Nanobody design against the Helicobacter saguini DUF448 domain-containing protein

Target sequence: MRTCIACRKKELQKSLIRLKIEKKIRLYNGFGRSFYLCKECLNSDNSLKSLKKIAKSNDVSEQLKEIREICQQL

Starting nanobody, numbered sequentially along the chain: QVQLQESGGGSVQAGGSLRLSCVASGSDNVIVDADWYRQAPGKQRELVAGITFRGTTHYGDFVKGRFTISRDNAKNTVYLQMDSLKPEDTAVYYCAAEVLTGTYTGHSYWGHGTQVTVSS

Co-folded model of the target and the binder:
Amino acid sequence: MRTCIACRKKELQKSLIRLKIEKKIRLYNGFGRSFYLCKECLNSDNSLKSLKKIAKSNDVSEQLKEIREICQQL
Amino acid sequence: QVQLQESGGGSVQAGGSLRLSCVASGSDNVIVDADWYRQAPGKQRELVAGITFRGTTHYGDFVKGRFTISRDNAKNTVYLQMDSLKPEDTAVYYCAAEVLTGTYTGHSYWGHGTQVTVSS
């Protein structure tokens, strides 16, 4: 069980998108500190304010759009 | 288990062309960012080319427009088109990639390599 960083709900780890910050928000790559985002928050603007603080960036909406595109290919 | 599989290597005369392919084995995975590296005997491994998921590319200085990295996201495949080959391009070529799995987490992988041999 892991916690979504935006909505704070706990879900199974396999149900959450695992991310890291490396110049921008990106998919976890096997190294370093990671965090989790649920699919609802990935696809919603409700989480942007909290994620802007975590990423220290106003470009979070565009960064999440790329993550959505990658996940859609699964 | 995800494995990267290179193909398309072989022997060619100088001035010839080869096209390398890199695919991740299994289902429910996505190649995200990927690179091609090469290593000749007795030399350090060196970056040949890289490509992001959205298609932004980067090349090692020695490429000088002779190689082109590309990808086909529908086929989950990354390519290296090698033109105007020289004997100095003889090396084992490796695919390295970040791969997103069906559990929504990514990992880095290396392929086993494919031999490219360029005869004068």
């Amino acid at each position: 069980m892991r916690t979504c960083i935006a909505c704070r709900k706990k879900e199974l780890q396999k149900s959450l998108i695992r991310l890291k910050i490396e110049k921008k928000i990106r998919l976890y790559n096997g190294f370093g500190r990671s965090f989790y985002l649920c699919k609802e928050c990935l696809n919603s603007d409700n989480s942007l304010k909290s994620l802007k603080k975590i990423a220290k960036s106003n470009d979070v909406s565009e960064q999440l759009k790329e993550i959505r595109e990658i996940c859609q290919q699964l | 288990q995800v494995q990267l599989q290179e193909s398309g290597g072989g022997s060619v005369q100088a001035g010839g062309s080869l096209r390398l392919s890199c695919v991740a084995s299994g289902s429910d995975n996505v190649i995200v960012d990927a690179d091609w590296y090469r290593q000749a005997p007795g030399k350090q491994r060196e970056l040949v080319a890289g490509i992001t998921f959205r298609g932004t590319t980067h090349y090692g200085d020695f490429v000088k427009g002779r190689f082109t990295i590309s990808r086909d996201n529908a086929k989950n495949t990354v390519y290296l088109q090698m033109d105007s080959l020289k004997p100095e391009d003889t090396a084992v070529y490796y695919c390295a990639a970040e791969v997103l799995t069906g559990t929504y987490t990514g990992h880095s992988y290396w392929g086993h390599g494919t031999q490219v041999t360029v005869s004068s």

All structures and binding outcomes here come from computation, not measurement.

Step 1. In terms of binding the target, p.Arg54Glu with p.Thr101Asp presumably makes the binder inferior to the incumbent, the starting design. Binder Arg54, in CDR2, forms salt bridges with target Glu62 and Glu69 and lies against Glu66, while Thr101, in CDR3, only grazes target Leu74. The variant cannot be placed reliably. Glutamate would face like charges, a plausible cause, though neither swap is tested alone.

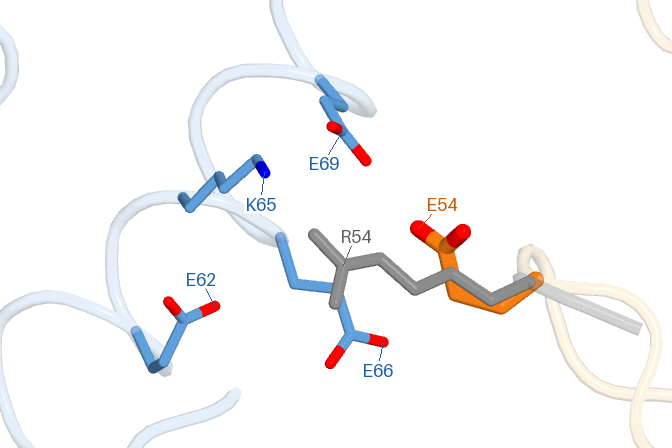
The p.Arg54Glu swap near target Glu62, Glu66 and Glu69, with the old side chain gray, the new one orange and target residues blue. In every panel, a dashed line is a polar contact in that particular model; some don't hold up in repeat predictions, and the text doesn't count them.

Step 2. With p.Phe53Ser and p.Thr101Asp, the modelled association with the target deteriorates sharply. Binder Phe53, in CDR2, rests on Glu69, Ile70 and Gln73 of a target helix, and serine is too small and polar to cover that surface. No dependable pose emerges. Aspartate again replaces the peripheral Thr101 and may share the blame.

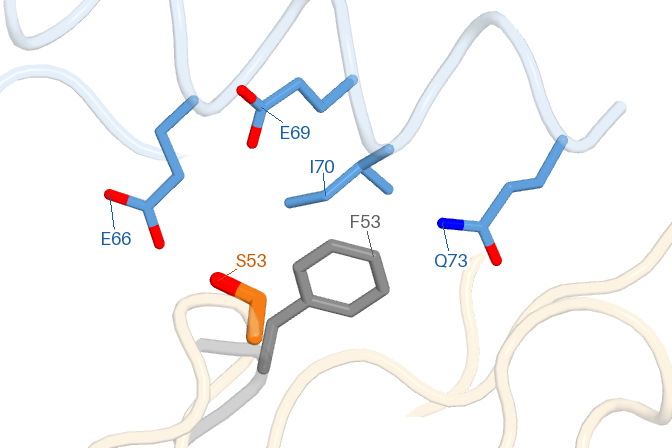
The p.Phe53Ser swap beside target Glu69, Ile70 and Gln73.

Step 3. The binder takes p.Arg54Ile and p.His107Leu, and predicted affinity falls far below the incumbent's. Isoleucine cannot pair with the target's glutamates as Arg54 does. Binder His107, in CDR3, only skims the target loop from Tyr28 to Gly30. The variant's placement is uncertain, but losing the positive charge seems the likelier problem.

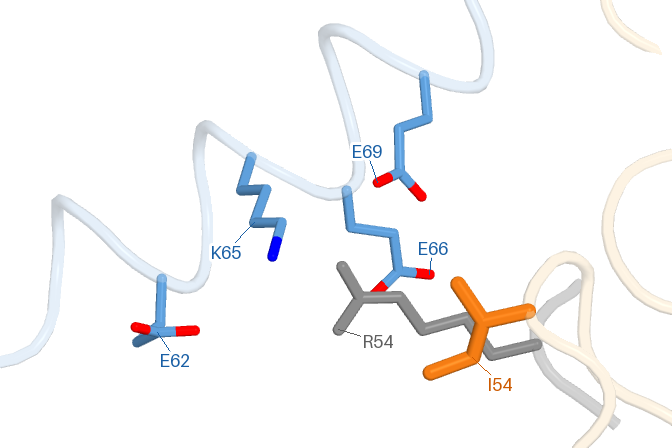
The p.Arg54Ile swap with target Glu62, Glu66 and Glu69.

Step 4. Against the target, p.Leu100Ile with p.Thr103Val makes for a worse binder in the prediction. In CDR3, Leu100 nestles among target Leu27, Ile70, Cys71 and Leu74, and Thr103 leans on target Lys14. Both swaps are conservative, yet the model finds no convincing pose. Isoleucine branches nearer the backbone and may fit the hydrophobic patch poorly, or the loss of threonine's hydroxyl may matter.

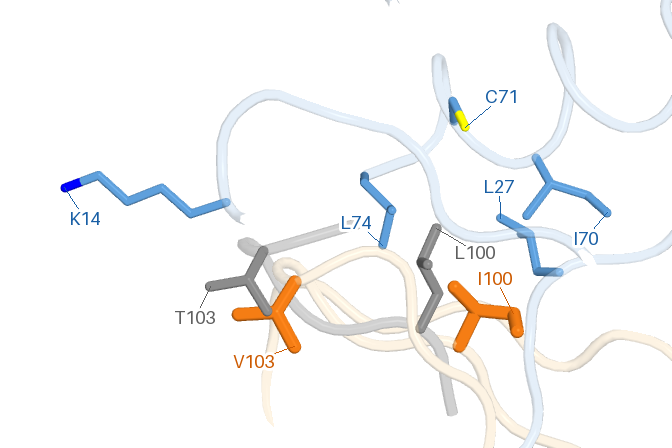
The p.Leu100Ile and p.Thr103Val swaps with target Lys14, Leu27, Ile70, Cys71 and Leu74.

Step 5. Given p.Leu100Asp and p.Gly106Asp, predicted binding drops steeply. The first swap puts a charge where binder Leu100 meets the hydrophobic patch. The second adds another in CDR3, where Gly106 makes backbone-to-backbone hydrogen bonds with target Tyr28 and Gly30. The pose becomes unreliable, perhaps because burying carboxylates away from water is costly.

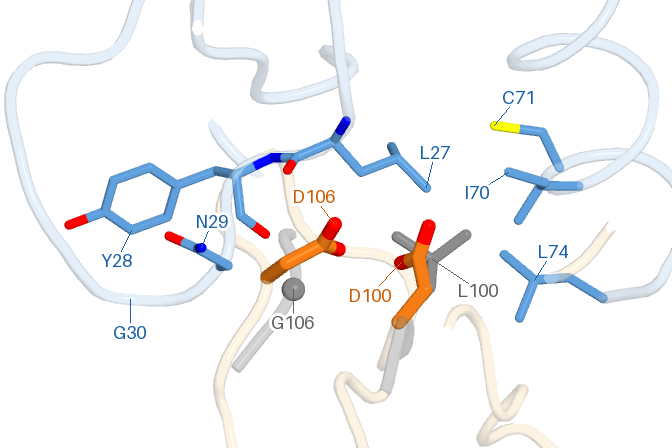
The p.Leu100Asp and p.Gly106Asp swaps, laid onto the earlier design's pose, with target Leu27 to Gly30, Ile70 and Leu74.

Step 6. For target binding, p.Val32Ile with p.Arg54Asn presumably leaves the binder far inferior to the incumbent. Binder Val32, in CDR1, touches target Ile70, and a larger residue might crowd it. Asparagine cannot reproduce the salt bridges of Arg54, and the variant has no trustworthy placement. Acidic, hydrophobic and neutral polar replacements for Arg54 have all accompanied losses, which suggests that its charge matters.

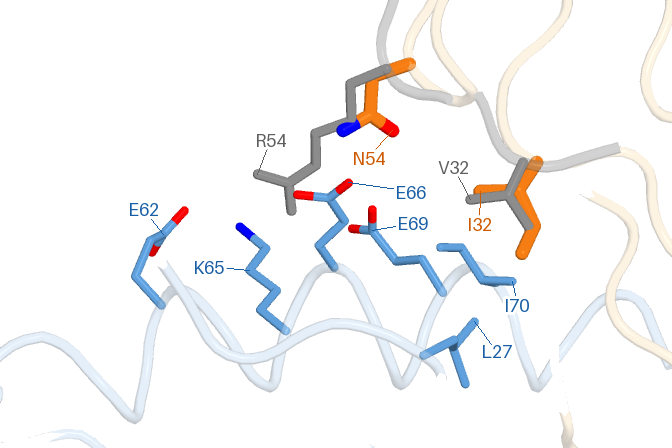
The p.Val32Ile and p.Arg54Asn swaps with target Glu62, Glu66, Glu69 and Ile70.

Step 7. With p.Tyr104Trp and p.Gly106Leu, the modelled association improves, and this variant becomes the incumbent. In CDR3, Trp104 keeps tyrosine's contacts with target Ile17, Lys39, Cys71 and Leu74, reaches Leu16 and hydrogen-bonds to the Lys14 backbone, though the backbone bond to Arg18 goes. Binder Leu106 retains the backbone bond to target Tyr28, loses that to Gly30 and settles against Leu27 and Asn29. The added nonpolar surface apparently outweighs the losses, which include the salt bridge from binder Glu98 to target Arg26.

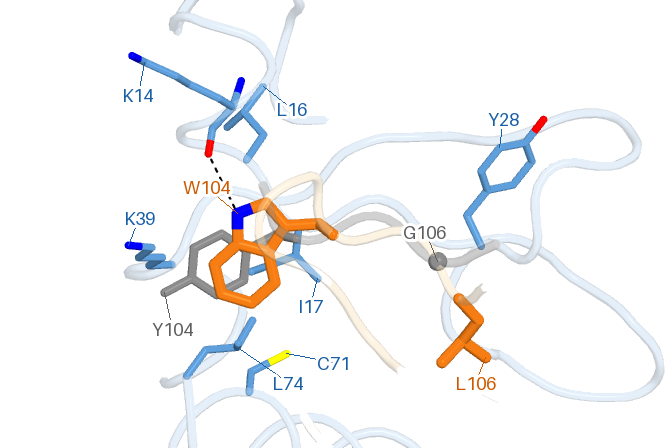
The p.Tyr104Trp and p.Gly106Leu swaps with target Lys14, Leu16, Ile17, Tyr28 and Lys39.

Step 8. The binder takes p.Trp104Asn and p.Thr105Val, and predicted affinity decreases relative to the incumbent. Binder Asn104 hydrogen-bonds to the backbone of target Lys14 and Leu16 and still touches Ile17, but gives up Lys39, Cys71 and Leu74. Next along CDR3, Val105 only brushes target Tyr28 and Asn29, where threonine sat closely. An extra hydrogen bond seems a poor exchange for a broad aromatic surface.

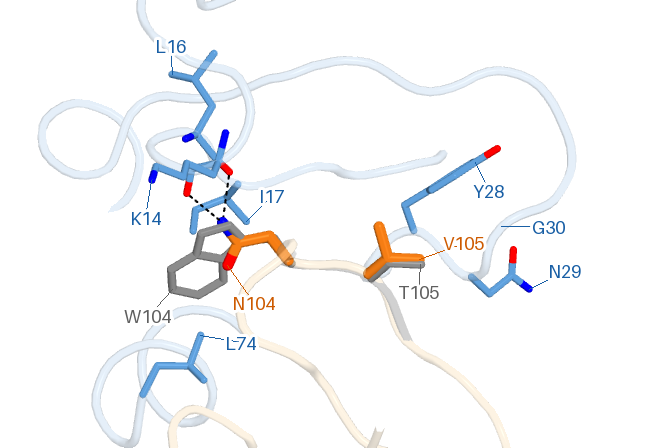
The p.Trp104Asn and p.Thr105Val swaps with target Lys14, Leu16, Ile17, Tyr28 and Asn29.

Step 9. Against the target, p.Asp28Arg with p.Gly102Glu makes for a better predicted binder, and both swaps are carried forward. In CDR1, Asp28 scarcely reaches target Leu74, whereas Arg28 lies against it and hydrogen-bonds to its backbone. Leu74 ends the modelled chain, so a positive side chain may suit it better than an acid. Glu102, in CDR3, makes only glancing contact with target Lys14 and Leu74, where glycine had no steady partner. Binder Leu100 also regains target Ile70 and Cys71, and Trp104 forms the backbone bond to target Arg18.

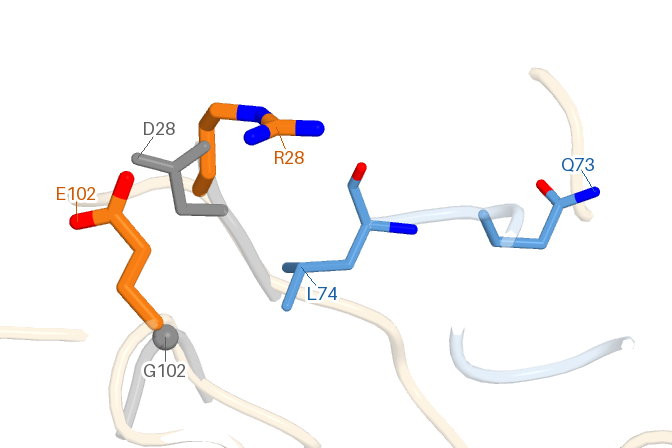
The p.Asp28Arg and p.Gly102Glu swaps near target Gln73 and Leu74.

Step 10. Given p.Asn29Asp and p.Thr105Val, computed binding drops heavily. In CDR1, the binder's Asn29 grazes target Leu74, and aspartate loses even that. Binder Val105 keeps threonine's contact with target Tyr28 and adds the target's Asn29. These small changes hardly explain the fall, but shifts elsewhere may: binder Asp33 comes close to the like-charged target Glu66, Leu100 leaves target Cys71, and Trp104 loses its backbone bond to target Arg18.

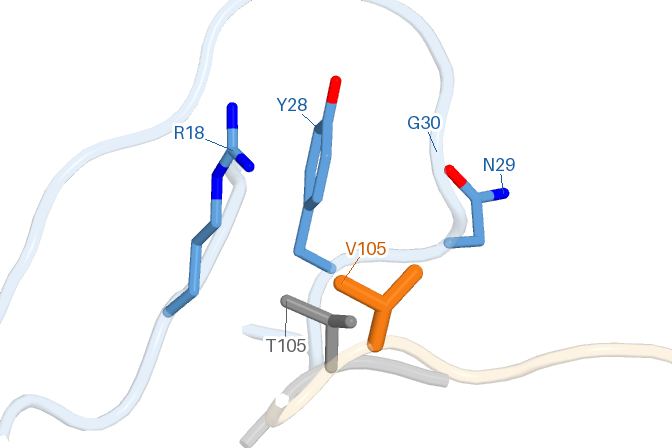
The p.Thr105Val swap with target Arg18, Tyr28 and Asn29.

Step 11. In terms of binding, p.Arg28Lys with p.Leu106Tyr presumably leaves the binder inferior to the incumbent. Binder Lys28 reproduces arginine's contacts with target Leu74. Binder Tyr106 spreads over target Leu27, Tyr28 and Asn29 but loses the backbone bond to Tyr28. Its ring may displace CDR3, since Leu100 also parts from target Ile70 and Cys71, and Trp104 no longer bonds to the target Lys14 backbone.

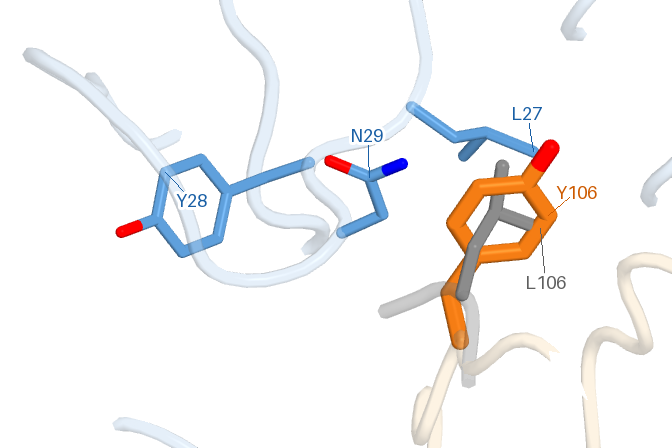
The p.Leu106Tyr swap beside target Leu27, Tyr28 and Asn29.

Step 12. With p.Phe53Ile and p.Trp104Tyr, the predicted association deteriorates greatly. Binder Ile53 keeps target Ile70 but loses Glu69 and Gln73. Binder Tyr104 retains much of tryptophan's packing and hydrogen-bonds to target Lys39, yet gives up Leu16 and the bonds to the Lys14 and Arg18 backbones. Both positions cover less of the target, and either could account for the decline.

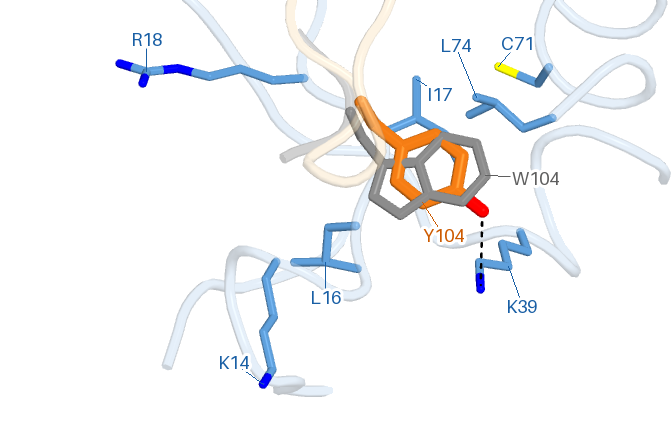
The p.Trp104Tyr swap among target Lys14, Leu16, Ile17, Arg18 and Lys39.

Step 13. The binder takes p.Asn29Ser and p.Thr105Gln, and predicted affinity rises far above the incumbent's, so this variant takes over. Binder Ser29 remains at the fringe of target Leu74, as asparagine was. Binder Gln105 keeps the contact with target Tyr28 and extends to Arg18, lying along it and forming a hydrogen bond. Binder Arg54 also gains a salt bridge with target Glu66. Glutamine's reach and polar tip offer an explanation, although its contribution cannot be separated from serine's.

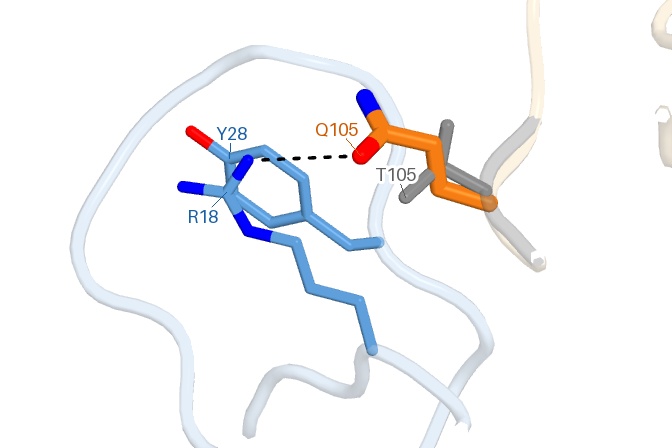
The p.Thr105Gln swap with target Arg18 and Tyr28.

Step 14. Against the target, p.Phe53Met with p.Leu106Asn is expected to make a much worse binder. Methionine is hydrophobic but lacks the flat ring that binder Phe53 lays on the target helix. Asparagine puts a polar amide where binder Leu106 meets target Leu27 and Asn29. The model cannot settle on a pose, possibly because both patches are weakened together.

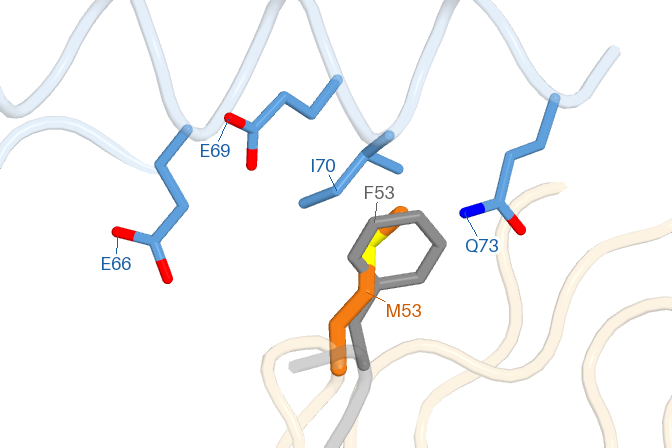
The p.Phe53Met swap near target Glu69, Ile70 and Gln73.

Step 15. Given p.Phe53Lys and p.Leu100Lys, predicted binding drops sharply. The binder adopts a different pose, in which Lys53 only hydrogen-bonds to target Gln73 and Lys100 touches only target Leu74. Neither reaches target Ile70, which both original residues covered. This hydrophobic surface seems to suit positive charge no better than the negative charge tried in step 5.

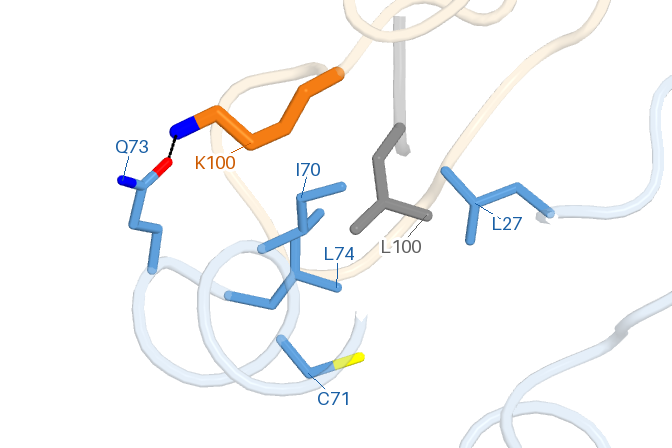
The p.Leu100Lys swap with target Leu27, Ile70, Cys71 and Leu74.

Step 16. For target binding, p.Val30Trp with p.Val32Trp presumably makes the binder far inferior to the incumbent. In CDR1, Val30 fits against target Gln73 and Leu74, and Val32 against target Ile70. The variant yields no credible pose, and the likely reason is too little room for both large rings.

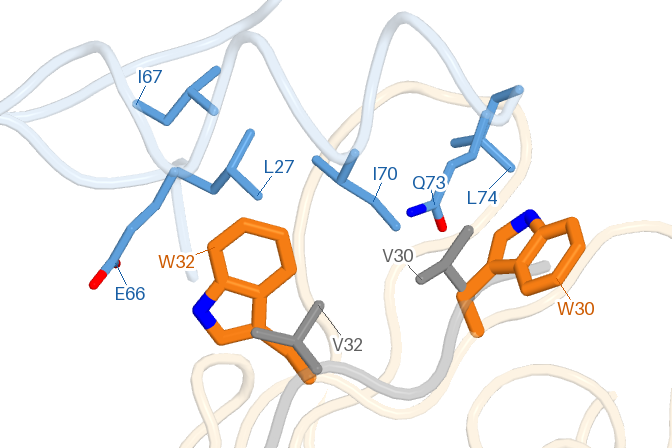
The p.Val30Trp and p.Val32Trp swaps with target Ile70, Gln73 and Leu74.

The best design is that of step 13, which has a confidently modelled interface and is predicted to bind far better than the start. It carries p.Asp28Arg, p.Asn29Ser, p.Gly102Glu, p.Tyr104Trp, p.Thr105Gln and p.Gly106Leu.

Final sequence: QVQLQESGGGSVQAGGSLRLSCVASGSRSVIVDADWYRQAPGKQRELVAGITFRGTTHYGDFVKGRFTISRDNAKNTVYLQMDSLKPEDTAVYYCAAEVLTETWQLHSYWGHGTQVTVSS

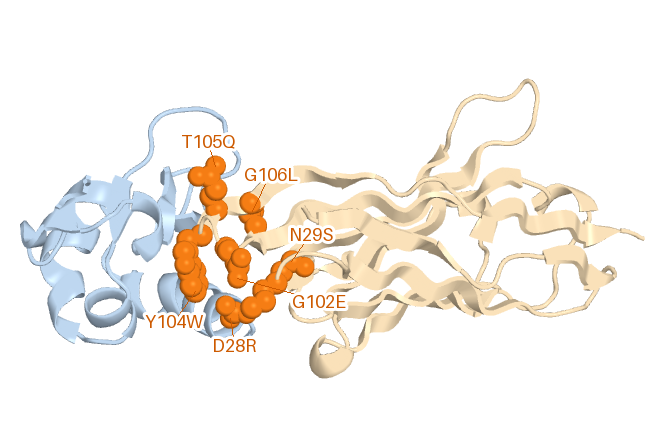
The final complex, with the target pale blue, the binder pale orange and side chains that differ from the start as orange spheres.

The predictions favor a binder that covers the target's hydrophobic surface around Leu27, Ile70, Cys71 and Leu74, using leucine at binder position 100, phenylalanine at 53 and compact valines at 30 and 32. Around this core they favor arginine at 54 for target Glu66 and Glu69, and arginine at 28 for the backbone of target Leu74. In CDR3, they favor tryptophan at 104 to span target Leu16, Ile17 and Lys39, glutamine at 105 to reach target Arg18, and leucine at 106 against target Leu27, with the backbone bonds to target Arg18 and Tyr28 intact.

Because every swap comes paired with another, these preferences are inferences. The predictions argue against charge at binder positions 53 or 100, giving up the ring at 53 or the positive charge at 54, shrinking 104, valine at 105, polar residues or tyrosine at 106, and bulky rings at 30 and 32.